Q: What surface does the binder cover on this target, a DUF2750 domain-containing protein from Chitinophaga?

A: Mostly loops and strands, with an adjoining helical patch. All structures and binding outcomes here are computed, not measured.

Q: The target sequence is MNEHKVQSILKLSKEERYGYFVDKIVDFEKVWGLNNDGWAILGDQENSTVMPFWPEEHFAERCISEEWKGYKPQAISLQDFLDKWLPGMEKDNRLVAVFYFPELKENIIISPQELKSAIQEGQKEYL

The starting minibinder is SLGFTFLGYYPFVKDEGDRDRWKEIADRLAKPEELSPEEREALEKEGRALFEKHREEIFALARDWDPDR

Computed backbone of the complex, before any changes:
Amino acid sequence: MNEHKVQSILKLSKEERYGYFVDKIVDFEKVWGLNNDGWAILGDQENSTVMPFWPEEHFAERCISEEWKGYKPQAISLQDFLDKWLPGMEKDNRLVAVFYFPELKENIIISPQELKSAIQEGQKEYL
Amino acid sequence: SLGFTFLGYYPFVKDEGDRDRWKEIADRLAKPEELSPEEREALEKEGRALFEKHREEIFALARDWDPDR
């Protein structure tokens, strides 16, 4: 894991981190979560469970904490993410924490449909 | 120390008394400069105990979700 890369990302604006996430998952055709007999969740915003995702394995791995002890990074194909995950999360009223960092006071939390639209827009930029 | 995930989990706890106490702990730990080291340690210990007591209840939501359902 490259600590300089992490520190550089943490200095970016919210918009820049969001753009990095979309660009990387479109390029790599995969998204990373954390799993230990179930997918990691964050705190509820009254009506929704929040699920975190990362653009690269090492960003997910570094977030393993005491509360997530035993969790492992696990890849999700971008196709499954778009076709199954985001629609299923929308149906179940789950939100997405995009490129989650425990160090940040404000993480990016958005609806699955909003994220799906952004990813599809990012895919159009491949000519 | 307790992570960001602990501070956000209290709404999942069904027991009203434990949920209220958990929220209080989380609110106080969010302002660590207002706590002595002894107070912070005591709150973190109590918070860990609450988390361990309710861990299964919290993570049942994670186990019951499947993108193929």

Binder F6 grazes target E67, and F51 rests against it, in the first and third helices respectively. Is the F6L, F51L variant predicted to be better, worse or tied?

A: Better, so it becomes the current lead. L51 still meets E67, while L6 has no stable target contact. The binder shifts, gaining backbone hydrogen bonds from S1 to target Y100 and F4 to target G43, but losing some aromatic packing. Smaller side chains may permit this seating, though neither change is isolated.

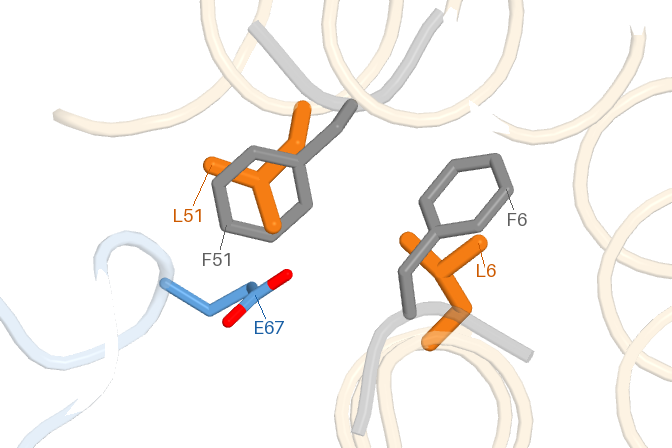
F51L and F6L near target E67, with old side chains gray, new ones orange and target residues blue. Each close-up shows one of several predicted models, with close polar atoms joined by dashes; some don't hold up in repeat predictions, and the text doesn't count them.

Q: Binder R48, in the third helix, forms salt bridges with target E66 and E67, and tail residue D68 with target K84. Which way does predicted affinity move with R48Y and D68N?

A: It stays about level, and neither is kept. Y48 lies against E66 and hydrogen-bonds to E67, perhaps replacing the charge pairing, while N68 hardly reaches K84.

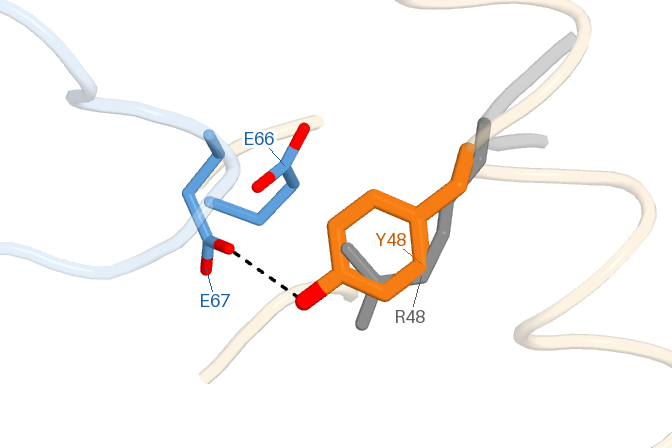
R48Y beside target E66 and E67.

Q: Binder G8, in the first helix, skims target I41, L42 and G43, and loop residue E33 skims target K105. Would G8F with E33S be expected to bind less well?

A: Yes, far less well, with no reliable pose. A ring may not fit where glycine faces the target, but E33S could contribute.

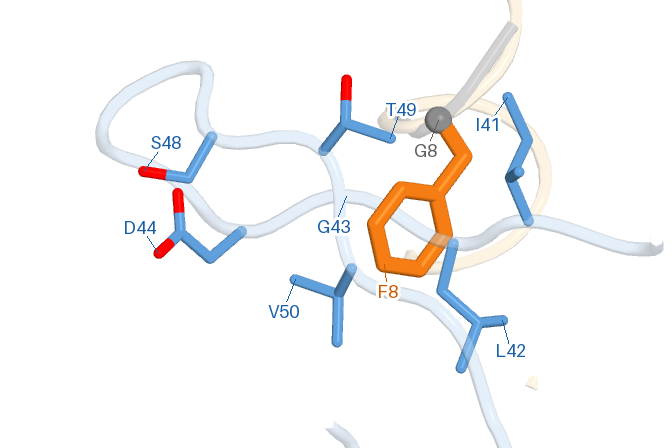
G8F overlaid on the earlier pose, near target I41, L42 and G43.

Q: Binder L51 rests on target E67. Is reverting it with L51F likely to make the binder stickier?

A: No, likely less sticky. F51 still meets E67, but the binder shifts and loses its backbone bonds to target Y100 and G43. Leucine seems to support that seating here.

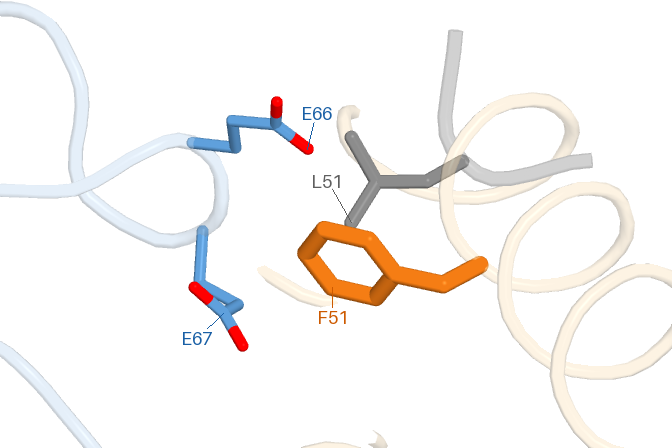
L51F beside target E66 and E67.

Q: Binder E33 only brushes target K105. Does E33D weaken the modelled interaction?

A: No, it is essentially unaffected, and E33 stays. D33 makes a salt bridge with K105, but an exposed charge pair may gain little over contact with water.

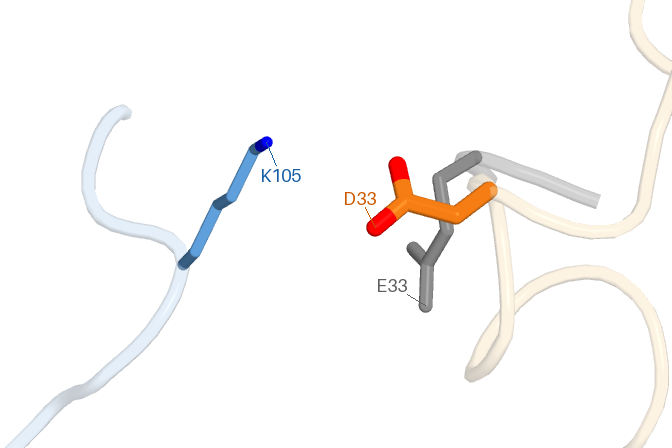
E33D beside target K105.

Q: Binder Y10, in the first helix, lightly touches target N47. Is Y10F better, worse or tied in the predictions?

A: Far worse, with no dependable pose. Only a hydroxyl is removed, so it apparently matters, though that faint contact does not explain why.

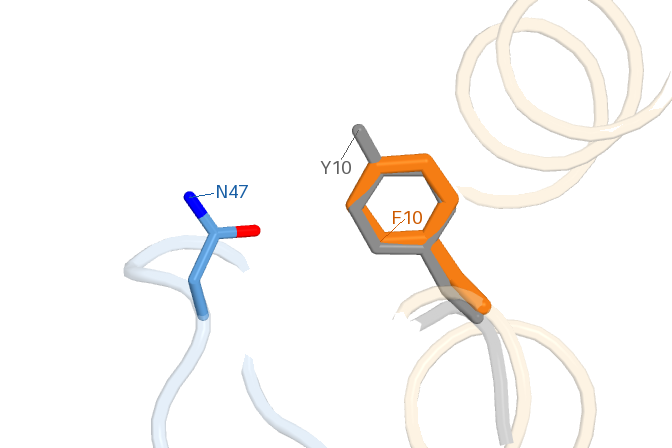
Y10F overlaid on the earlier pose, near target N47.

Q: Binder T5, on the same helix, sits against target E67. Where does computed affinity go with T5I?

A: Upward, making this the current lead. I5 reaches target W68 as well as E67, and its larger nonpolar side chain probably fills the space by the tryptophan better.

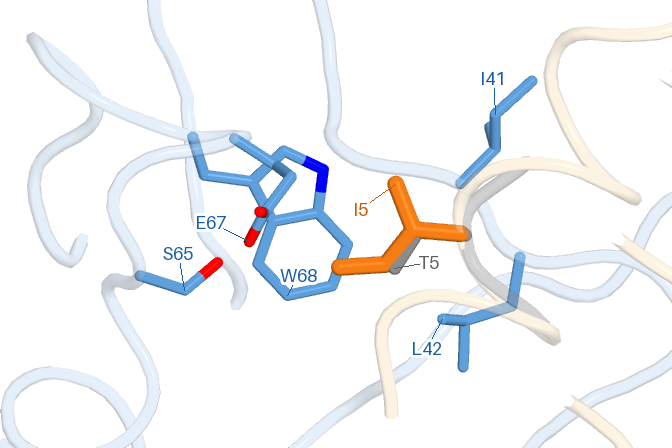
T5I near target L42, E67 and W68.

Q: Binder loop residue K31 grazes target Q45, and A62, in the third helix, grazes target I41. Would K31W with A62I be predicted to bind less well?

A: Yes, far less well. W31 packs against Q45 and I62 against target G38 and I41, but binder L7 and A30 leave Q45, and binder Y9 loses its hydrogen bond to target W68. Bulk at either site may displace existing contacts.

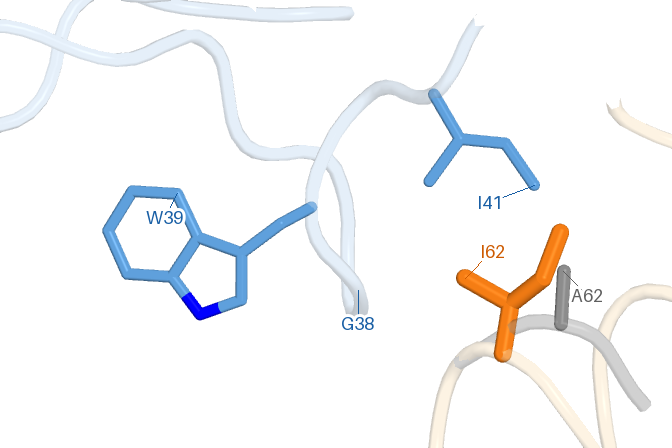
A62I near target G38, W39 and I41.

Q: Binder L51 still leans on target E67. With I5 present, is L51F likely to make the binder stickier?

A: No, likely far less sticky, and no convincing pose emerges. The ring may be hard to accommodate in this version of the interface.

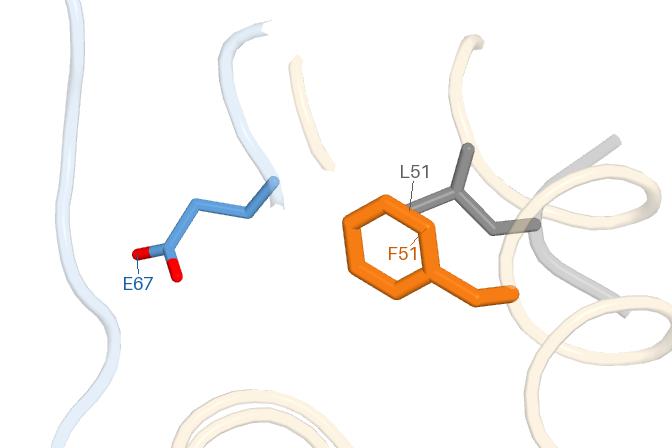
L51F beside target E67.

Q: Binder R48 forms a salt bridge with target E67. Does R48L weaken the predicted interaction?

A: Yes, it weakens it. L48 packs against target E66 and E67 but offers neither charge nor hydrogen bonding. Since the tyrosine variant held level, these acids seem to prefer a polar partner.

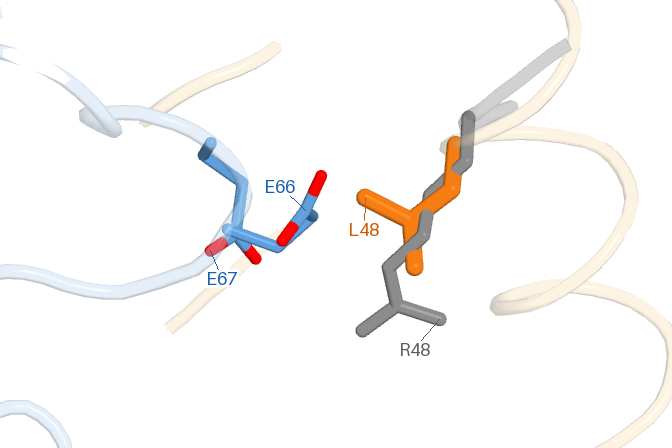
R48L beside target E66 and E67.

Q: Binder D27, in the second helix, brushes target Q45. R55, in the third, hydrogen-bonds to the backbone of target E66 and E67 and lies against the like-charged K69. Is D27E with R55E predicted to be better, worse or tied?

A: Far worse. E27 has no lasting target contact, E55 scarcely meets K69, and binder E52 loses its salt bridge to that lysine. Despite new polar contacts elsewhere, losing arginine's backbone bonds is a plausible cause, though D27E comes with it.

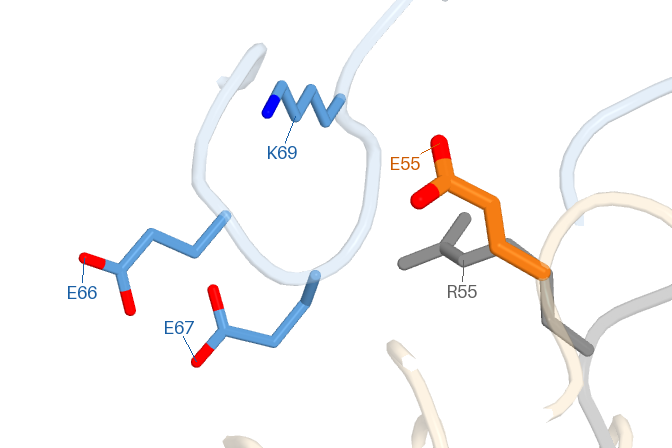
R55E near target E66, E67 and K69.

Q: Binder Y9, in the first helix, rests on target I41 and hydrogen-bonds to target W68. K23, in the second, skims target N47. Which way does modelled affinity move with Y9F and K23R?

A: Sharply downward, leaving no trustworthy pose. Phenylalanine lacks the hydroxyl for that hydrogen bond, a likely cause, but K23R cannot be excluded.

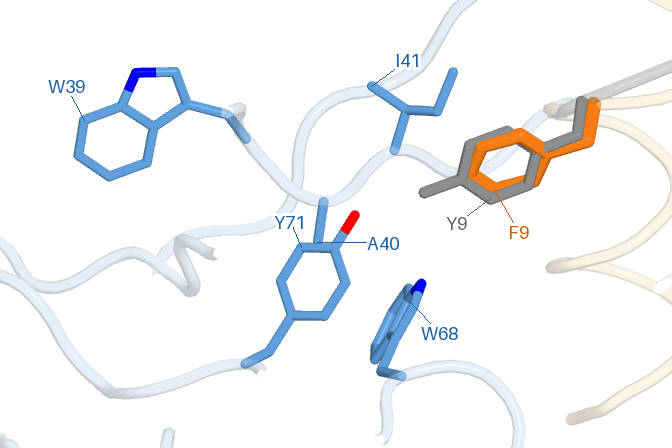
Y9F overlaid on the earlier pose, near target I41, W68 and Y71.

Q: Binder R63, late in the third helix, lies against target D37. Would R63N be expected to bind less well?

A: No, far better, and it becomes the current lead. N63 hydrogen-bonds to the backbone of target N36 and packs against D37 and G38. A short amide seems to fit this loop more closely than a long, flexible arginine.

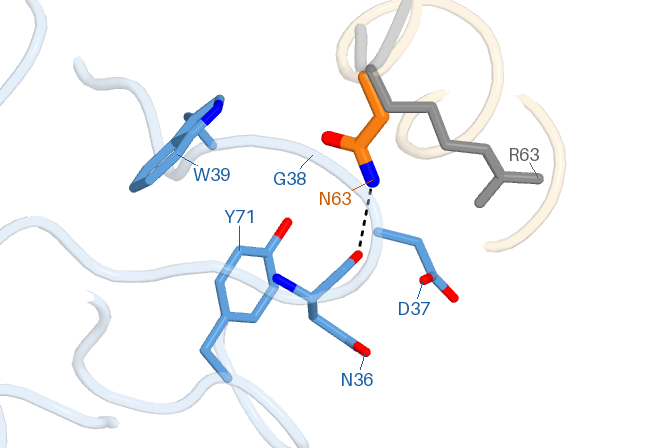
R63N near target N36, D37 and G38.

Q: Binder I5 contacts target E67 and W68. Is I5V likely to make the binder stickier?

A: No, likely far less sticky. V5 touches the same residues, but binder F59 loses contact with W68. Valine is about threonine's size, so isoleucine's extra reach probably matters beyond being nonpolar.

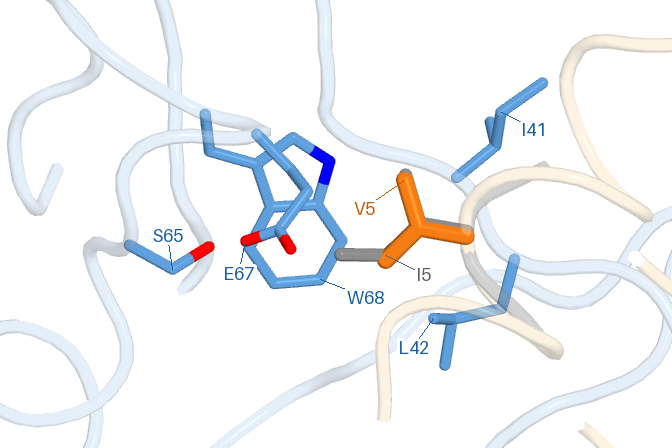
I5V near target L42, E67 and W68.

Q: Binder A62 grazes target I41, and D68 rests against target K84. Do A62S and D68E weaken the computed interaction?

A: No, it tightens, and both enter the current lead. S62 still just grazes I41, E68 makes a salt bridge with K84, and binder Y10 gains a hydrogen bond to target N47. Glutamate's length may help, but neither change is tested alone.

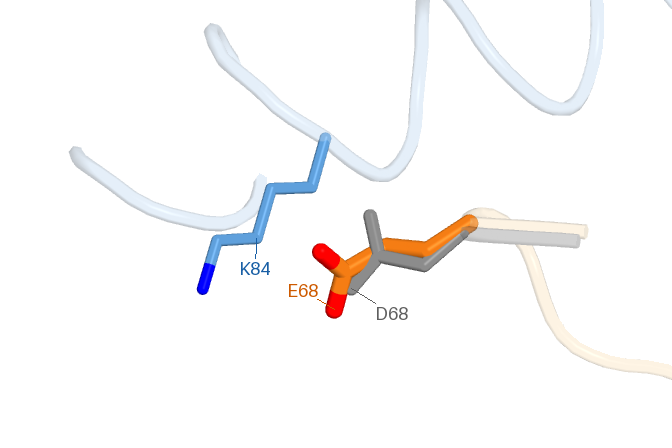
D68E beside target K84.

Q: Binder L51 remains against target E67. On this background, is L51F predicted to be better, worse or tied?

A: Tied, so leucine stays. F51 meets E67, while binder Y10, F59 and N63 lose contacts with target N47, W68 and N36 respectively. The contacts do not explain the tie, but the ring's cost evidently depends on the rest of the binder.

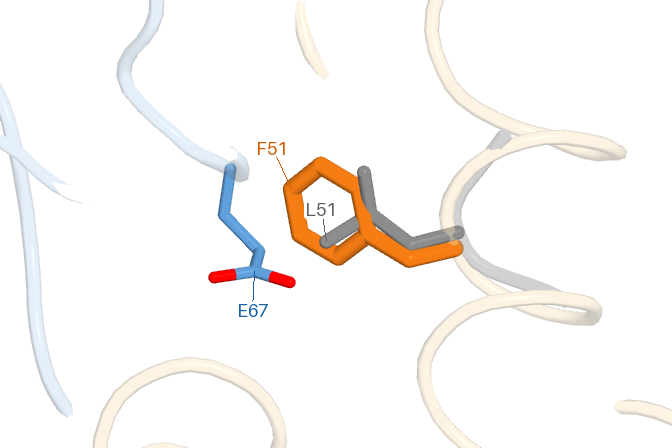
L51F against target E67.

Q: Binder F4, in the first helix, shares a backbone hydrogen bond with target G43, and F59, in the third, packs against target W68 and Y71. Where does predicted affinity go with F4L and F59L?

A: Downward. L4 keeps the bond and touches target L42, while L59 keeps Y71 but loses W68. The hydrogen bond to Y71 from binder N63 disappears, and one from Y9 appears. Reduced aromatic packing may be responsible, though the changes are not separated.

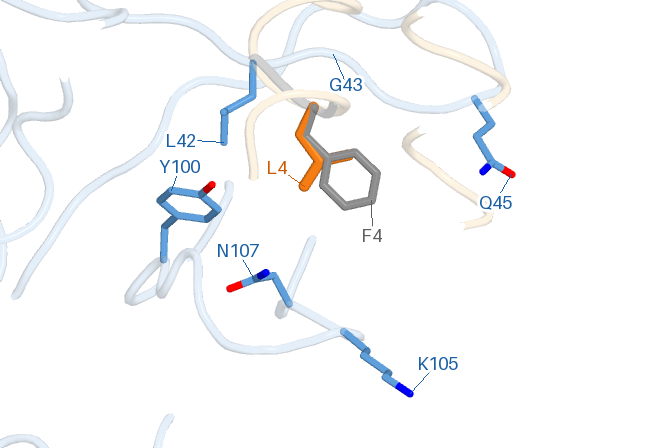
F4L near target L42, G43 and Y100.

Q: Which design comes out best overall?

A: The one carrying T5I, F6L, F51L, A62S, R63N and D68E, predicted to bind far better than the start: SLGFILLGYYPFVKDEGDRDRWKEIADRLAKPEELSPEEREALEKEGRALLEKHREEIFALSNDWDPER

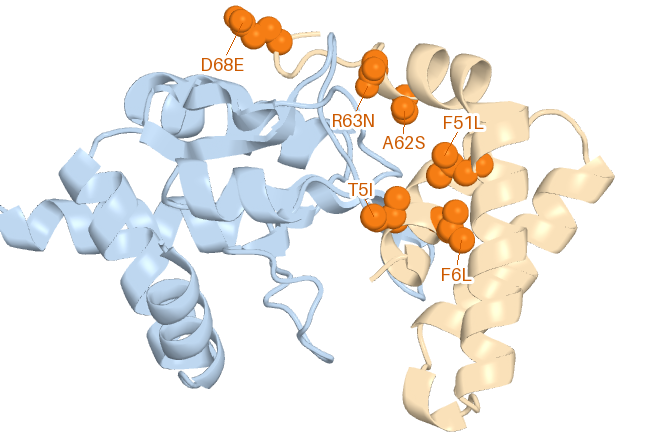
The final complex, with the target pale blue, the binder pale orange and changed side chains as orange spheres.

Q: What does this target want from a binder?

A: The predictions favor nonpolar packing around target W68, from binder I5 and probably F59, and a short amide at binder position 63 against the target's N36 to G38 loop. They favor keeping the hydroxyl of binder Y10 and probably Y9. Target E66 and E67 appear to suit hydrogen-bond donors at binder positions 48 and 55, with leucine the safer choice at 51. In the binder's tail, E68 pairs with target K84, and W65, never varied, sits among target M51, W85, M89 and R94.

The predictions disfavor shortening binder I5 or making position 48 nonpolar. Less certainly, since these changes come in pairs, they disfavor bulk at binder positions 8, 31 and 62 and an acid at 55.